User: The target is a DUF3168 domain-containing protein from Actinomycetes: MLAEFRTTIAGALSTVEGVNGYAYRPATPRPGDAWPLLGSLERSEGVSFYVTWRVLIFLPQDERAASDWIDANYEAVVDALEPVGFVDRIEPVALNASGSDQLALQILMRGE

The starting binder is a nanobody, numbered sequentially along its chain: EVQLVESGGGLVQPGGSLTLSCAASGFTFTITLMAWYRQAPGKKRELVAGIFPRGRTFYMDSVKGRFTISRDNAKNSVYLQMNSLRAEDTAVYYCAAFVETGDKVTAYWGQGTLVTVSS

In silico complex, binder last:
């Protein structure tokens, strides 16, 4: 179920021009590479868990280029993800990898 | 080689019904997310409906309650039942498969089938 949904998120992301969806973080991300991370498993007021996801898109590492990328692409990314889950929030983030901060876009979403 | 072949498009009156079919080959269908997209003239291609490998479905808001996606894993086929058709449903409809190669997930497309809804 979680692995299946991971692949579904990656596939939906790959429908966006300039975005390459991955089920798992690539070893050397390039701008436009995108992957889901499990956010949490939370018990709802019912008998089941709901799942939150952190969908990450690696951005151009120049701040102006990153802003331009977001301006050009965020609506297409949201449109691609909207049918597979509920998009709660979109925010720029810094990823810390090997002691450096790297620019990324994070989409917080819920799925089942 | 991944192949997706759509059929079932045609001309239909408003309020009418059509069933689209997509025959798939060249990948492991039973573990693959399948979807229908459409593209109207002058518009970008948009998702219509999808179906998870285990059968859970999802729809864009404008077709919810009117369209039904289904899959037959024995026939490697996915279907879109379209009821209560409206003029704005006129588009080329595409079957899509989201196929894994390693960690990368690639979207594959059929050639499309035209649906025209007019008086």
């Amino acid at each position: 179920m979680l692995a299946e949904f991971r692949t579904t998120i990656a596939g939906a992301l790959s429908t966006v021009e300039g975005v390459n969806g991955y089920a798992y973080r690539p070893a050397t991300p390039r701008p436009g590479d995108a992957w889901p991370l499990l956010g949490s498993l939370e018990r709802s007021e019912g008998v089941s868990f709901y799942v939150t996801w952190r969908v990450l898109i690696f951005l151009p590492q120049d701040e102006r280029a990153a802003s331009d990328w977001i301006d050009a692409n965020y609506e297409a990314v949201v449109d691609a993800l909207e049918p597979v889950g509920f998009v709660d929030r979109i925010e720029p983030v810094a990823l810390n990898a090997s002691g450096s901060d790297q620019l990324a876009l994070q989409i917080l979403m819920r799925g089942e | 080689e991944v192949q997706l072949v759509e059929s079932g498009g045609g001309l239909v009156q408003p309020g009418g019904s059509l069933t689209l079919s997509c025959a798939a080959s060249g990948f492991t269908f039973t573990i693959t997310l399948m979807a229908w997209y459409r593209q109207a003239p002058g518009k970008k291609r948009e998702l219509v409906a999808g179906i998870f490998p285990r059968g859970r479905t999802f729809y864009m808001d404008s077709v919810k309650g009117r369209f039904t996606i289904s899959r037959d894993n024995a026939k490697n086929s996915v279907y879109l039942q379209m009821n209560s058709l409206r003029a704005e449903d006129t588009a080329v409809y595409y079957c899509a498969a989201f196929v894994e190669t390693g960690d990368k997930v690639t979207a594959y497309w059929g050639q499309g089938t035209l649906v025209t809804v007019s008086s």

Model: Every complex discussed here is modelled, and every binding outcome is predicted from those models rather than measured.

User: Consider tyrosine in place of the binder's Glu100, tryptophan in place of Asp103 and threonine in place of Lys104. Do they raise, lower or preserve binding?

Model: They lower predicted binding sharply. In the starting CDR3 loop, Glu100 hydrogen-bonds to target Thr7, Asp103 pairs backbones with target Ala23, and Lys104 lies against target Asn20 and Tyr22. The variant cannot be placed reliably on the target, and no single swap can be blamed. The starting design remains the template, the best so far and the basis for the next swap.

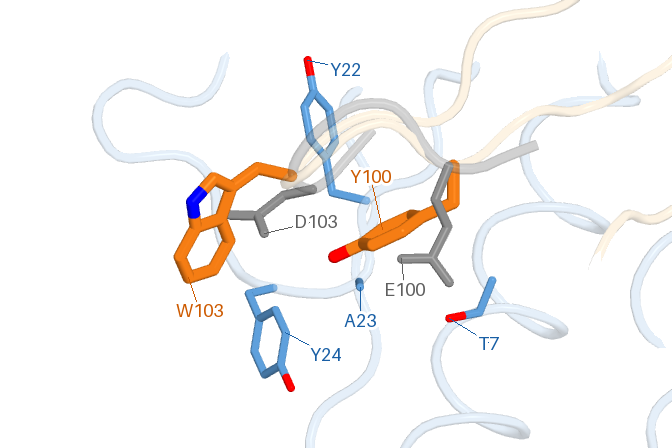
Tryptophan in place of Asp103 and tyrosine in place of Glu100 near target Thr7 and Tyr24, with old side chains gray, new ones orange and target residues blue. Each close-up shows one of several predicted models, with close polar atoms joined by dashes; the text follows the consensus of the predictions, so the two can differ.

User: Does tyrosine in place of Phe58, with lysine in place of Asp103 and aspartate in place of Lys104, weaken binding?

Model: Yes, predicted binding falls a long way, so the template stays. Phe58 in CDR2 rests on the target's hydrophobic Pro83 and Val84. The variant adds a hydroxyl to that ring and reverses neighbouring charges in CDR3, but without a trustworthy pose the cause stays unclear.

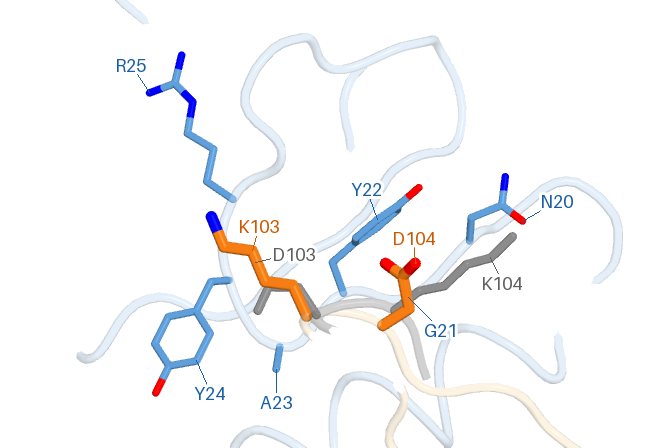
Lysine in place of Asp103 and aspartate in place of Lys104, laid onto the earlier pose beside target Asn20 through Arg25.

User: Describe how the variant with histidine in place of Phe52 binds compared with the template.

Model: It is predicted to bind much more tightly, and becomes the template. Phenylalanine at this CDR2 position simply leans on target Thr8, whereas histidine hydrogen-bonds to it and lies against target Glu4. A polar ring probably suits this polar stretch of helix, enough to outweigh some packing lost in CDR3.

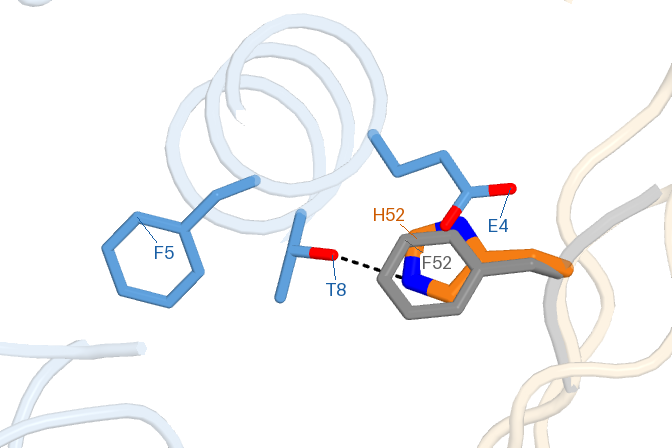
Histidine in place of Phe52 near target Glu4, Phe5 and Thr8, with the old binder laid onto the new pose.

User: Should histidine in place of Lys104 be avoided?

Model: Yes, predicted binding drops, and lysine stays. Both side chains lie against target Asn20 and Tyr22, so the contacts do not explain the loss. Lysine's long, flexible chain may simply fit along that strand better than a ring.

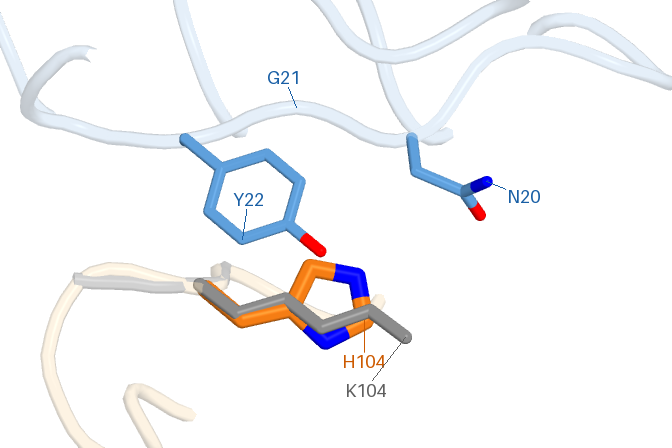
Histidine in place of Lys104 beside target Asn20, Gly21 and Tyr22.

User: Does binding survive threonine in place of His52 intact?

Model: No, it is predicted to weaken, so the template keeps histidine. Threonine gives up the hydrogen bond to target Thr8 and makes one to target Glu4, which the backbone of binder Arg54 now also bonds. In this setting, the exchange apparently does not pay.

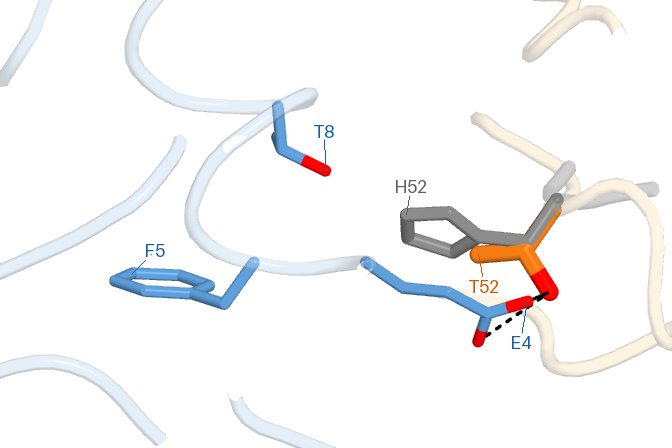
Threonine in place of His52 near target Glu4, Phe5 and Thr8.

User: Does serine in place of Val105 undermine what the template already does well?

Model: No, it keeps pace in the predictions, though valine is retained. Either residue at this CDR3 position touches target Ala10 and uses its backbone to hydrogen-bond with target Ser14 and Gly21. Serine leaves those main-chain links in place.

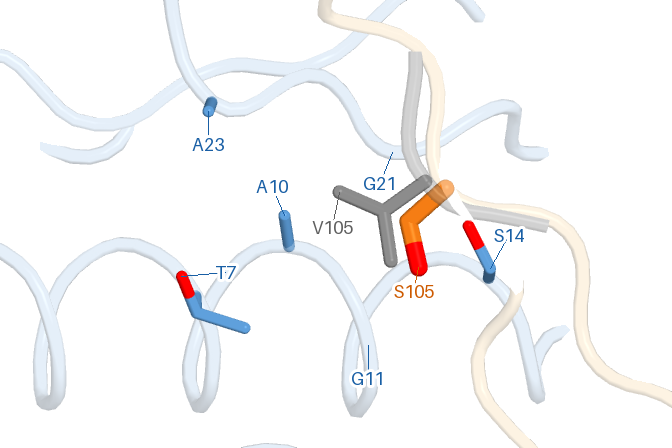
Serine in place of Val105 among target Ala10, Ser14 and Gly21.

User: Consider valine in place of Ala107. Does it raise, lower or preserve binding?

Model: It raises predicted binding and joins the template. Alanine here in CDR3 touches target Ser14, while valine reaches target Gly11 and Thr15. Glycine leaves an open patch on a helix, which a larger hydrophobic group plausibly covers better. Binder Leu33 and Phe98 also gain contact with target Thr8.

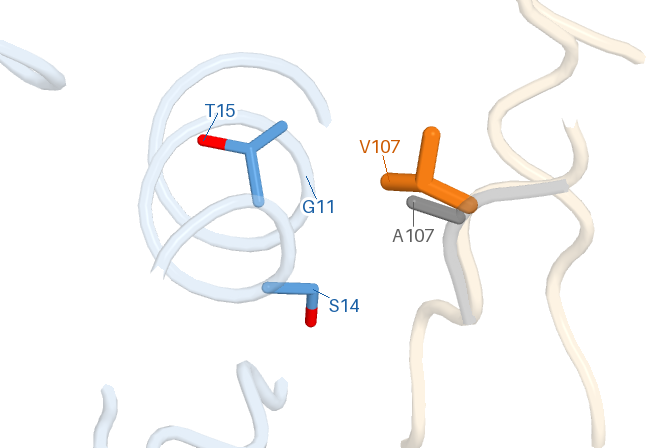
Valine in place of Ala107 beside target Gly11, Ser14 and Thr15.

User: Does leucine in place of Arg54, with tyrosine in place of Arg56 and methionine in place of Val107, weaken binding?

Model: Yes, the predicted loss is large, and none is kept. In CDR2, Arg54 grazes target Met1 and Glu4, and Arg56 rests on that methionine. Leucine finds no lasting partner, and tyrosine only brushes Glu4. The binder's new methionine covers the same residues as valine, but His52 loses its hydrogen bond to target Thr8. That may contribute, though the swaps cannot be judged separately.

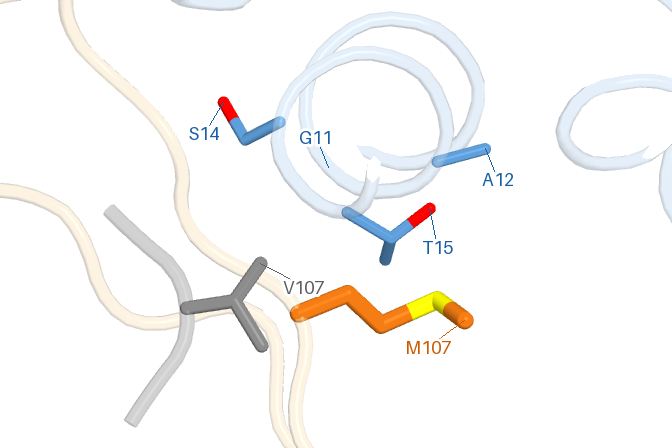
Methionine in place of Val107 near target Gly11, Ala12 and Thr15.

User: How does the variant with asparagine in place of Phe98 bind compared with the template?

Model: Far more weakly, by prediction, so phenylalanine stays. Its ring, in CDR3, lies over target Thr8 and Gly11, while asparagine scarcely reaches target Thr7 and Gly11. Binder Leu33 and Phe58 also lose some packing. A broad hydrophobic face seems important over this part of the helix.

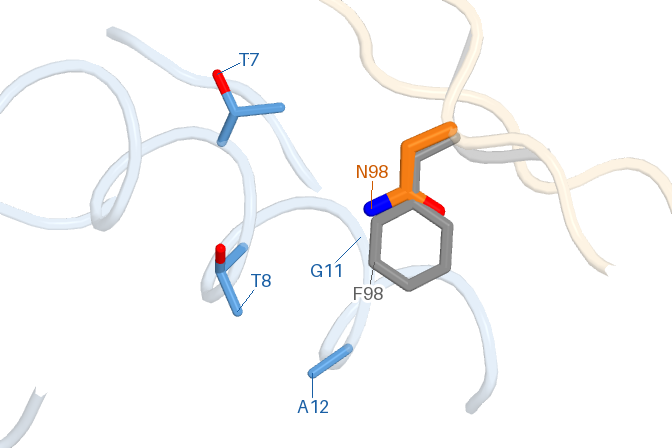
Asparagine in place of Phe98 near target Thr7, Thr8 and Gly11.

User: Should arginine in place of Phe58 be avoided?

Model: Yes, modelled binding drops, and the template is unchanged. Phenylalanine sits against target Thr8 and Val84. Arginine hydrogen-bonds to the target backbone at Pro83 and Val84 and forms a salt bridge with target Glu112. However, binder His52 loses its bond to Thr8, and Leu33 and Val107 lose packing, so the new polar links may come at the expense of the hold on that helix.

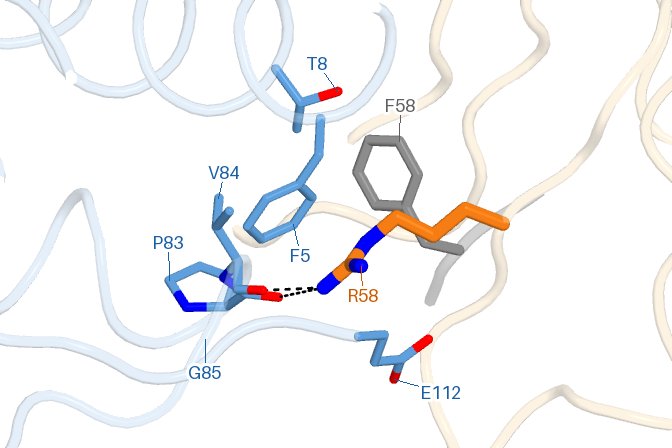
Arginine in place of Phe58 near target Thr8, Pro83, Val84 and Glu112.

User: Does binding survive threonine in place of Val105 intact?

Model: No, it is predicted to weaken greatly, and valine stays. Threonine keeps the packing on target Ala10 and Gly11 and the backbone's bonds to target Ser14 and Gly21. Elsewhere, binder Phe98 leaves target Thr8, and Arg56 gains a salt bridge to target Glu4. These shifts hardly explain so large a loss, and polarity alone cannot, since serine is tolerated on the earlier template.

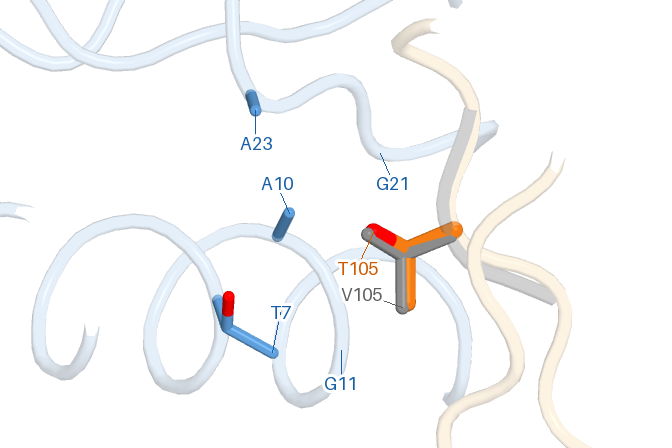
Threonine in place of Val105 among target Ala10, Gly11 and Gly21.

User: Do valine in place of Leu33, threonine in place of His52 and serine in place of Arg54 undermine what the template does well?

Model: No, they are predicted to build on it, and all three enter the template. Val33 in CDR1 keeps leucine's contact with target Thr7 but not Thr8. Thr52 hydrogen-bonds to target Glu4 instead of Thr8, and Ser54 bonds that glutamate through both backbone and side chain, where arginine only grazes it. Small hydroxyl residues may work together around the carboxylate. Threonine alone fares worse on an earlier template, so context seems to matter, and the credit belongs to the set.

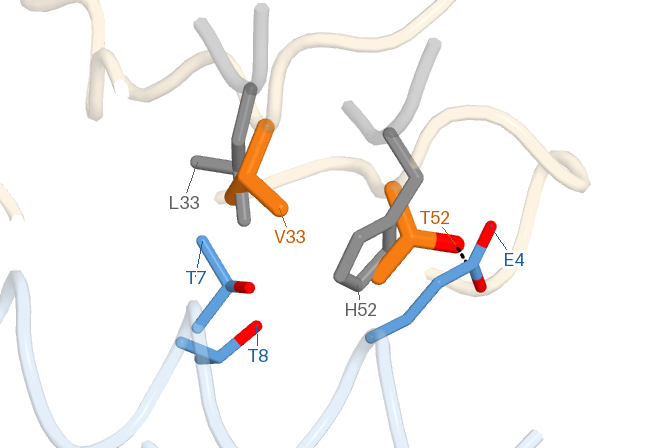
Valine in place of Leu33 and threonine in place of His52 near target Glu4, Thr7 and Thr8.

User: Consider threonine in place of Ser54, alanine in place of Asp103 and tryptophan in place of Lys104. Do they raise, lower or preserve binding?

Model: They lower predicted binding and are left behind. Threonine keeps serine's bonds to target Glu4, and tryptophan meets target Tyr22 as lysine does. Alanine preserves the backbone pairing with target Ala23 but loses contact with target Tyr24, a possible cause that this round cannot isolate.

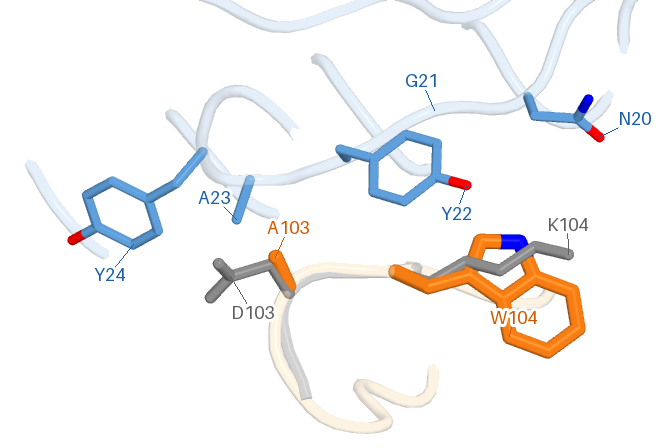
Alanine in place of Asp103 and tryptophan in place of Lys104 beside target Tyr22, Ala23 and Tyr24.

User: Does histidine in place of Thr52, with asparagine in place of Phe98 and isoleucine in place of Asp103, weaken binding?

Model: Yes, it is predicted to, and the template stands. Histidine trades the bond to target Glu4 for one to Thr8, and isoleucine adds contact with target Tyr22 and Pro26. Asparagine bonds to the backbone of target Thr7 but gives up the ring's cover of Thr8, Gly11 and Ala12. Given its result alone, asparagine is the likeliest culprit.

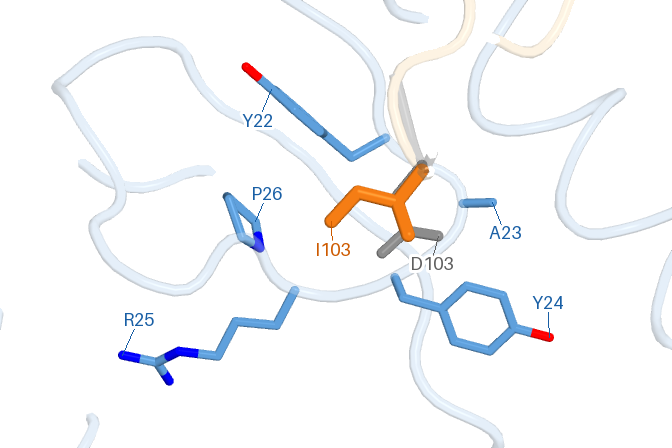
Isoleucine in place of Asp103 near target Tyr22, Tyr24 and Pro26.

User: Describe how the variant with phenylalanine in place of Thr52 binds compared with the template.

Model: It is expected to bind more weakly, so threonine stays. The ring touches target Glu4, Phe5 and Thr8, but cannot replace threonine's hydrogen bond to Glu4. Wider contact apparently does not make up for a missing polar partner.

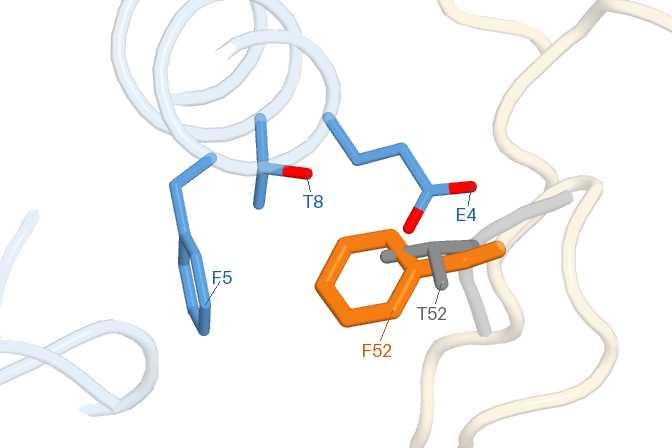
Phenylalanine in place of Thr52 near target Glu4, Phe5 and Thr8.

User: Should arginine in place of Asp103 be avoided?

Model: Not necessarily; it is predicted to be neutral, and aspartate remains. Both pair backbones with target Ala23 and lean on target Tyr24. Arginine adds a hydrogen bond to the backbone of target Arg25, while binder Glu100 loses packing on target Thr7. The sign of the charge seems to matter little here.

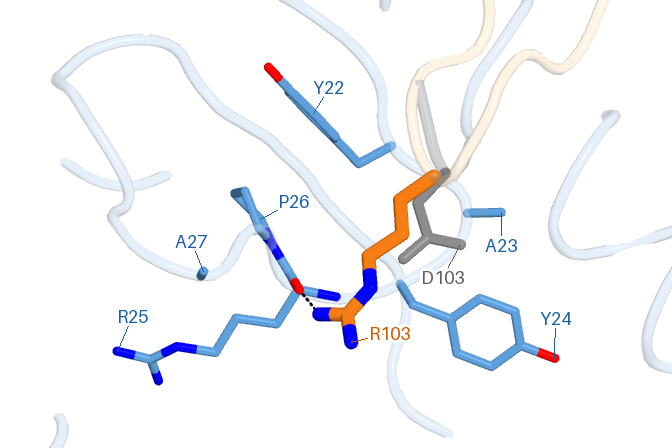
Arginine in place of Asp103 beside target Ala23, Tyr24 and Arg25.

User: Does binding survive histidine in place of Thr52 intact?

Model: Yes, predicted binding is intact, and the template keeps threonine. Histidine hydrogen-bonds to target Thr8 instead of Glu4, while still lying against the glutamate. With Val33 and Ser54 in the binder, either arrangement appears to serve about equally.

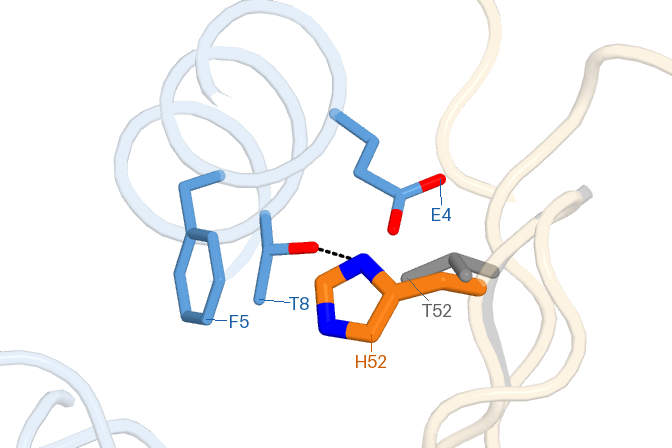
Histidine in place of Thr52 near target Glu4, Phe5 and Thr8.

User: Does asparagine in place of Phe58 undermine what the template does well?

Model: No, it is predicted to keep pace, though it is not carried forward. The ring's packing on target Thr8 and Val84 gives way to a hydrogen bond with the backbone of target Pro83, which may compensate. Unlike arginine, asparagine leaves the binder's other contacts undisturbed.

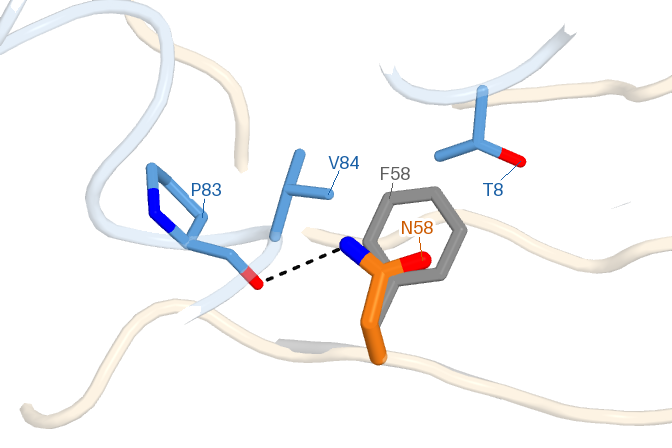
Asparagine in place of Phe58 near target Thr8, Pro83 and Val84.

User: Which design ranks best overall?

Model: The template from the twelfth round, which is predicted to bind far better than the start and has a confidently modelled interface. It carries valine in place of Leu33, threonine in place of Phe52, serine in place of Arg54 and valine in place of Ala107.

Its sequence is: EVQLVESGGGLVQPGGSLTLSCAASGFTFTITVMAWYRQAPGKKRELVAGITPSGRTFYMDSVKGRFTISRDNAKNSVYLQMNSLRAEDTAVYYCAAFVETGDKVTVYWGQGTLVTVSS

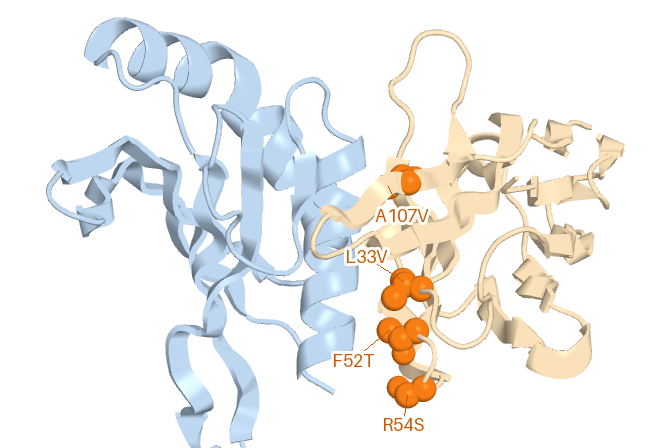
The whole final complex, with the target pale blue, the binder pale orange and side chains that differ from the start as orange spheres.

User: What does this target want from a binder?

Model: The predictions favor hydrophobic cover over the target helix around Gly11, from binder Phe98 and Val107, and hydrogen-bonding partners near target Glu4 and Thr8. Binder position 52 does best with histidine, or with threonine when accompanied by Val33 and Ser54. Along target Gly21 to Tyr24, the models pair the binder's backbone at 103 and 105 with the target's and favor lysine between them. Aspartate or arginine serves at 103, valine or serine at 105, and phenylalanine or asparagine at 58.

They disfavor phenylalanine at 52, arginine at 58, asparagine at 98, histidine at 104 and threonine at 105, as well as each tried combination that replaces both Asp103 and Lys104. Above all, they favor keeping the hold on the helix over adding contacts elsewhere.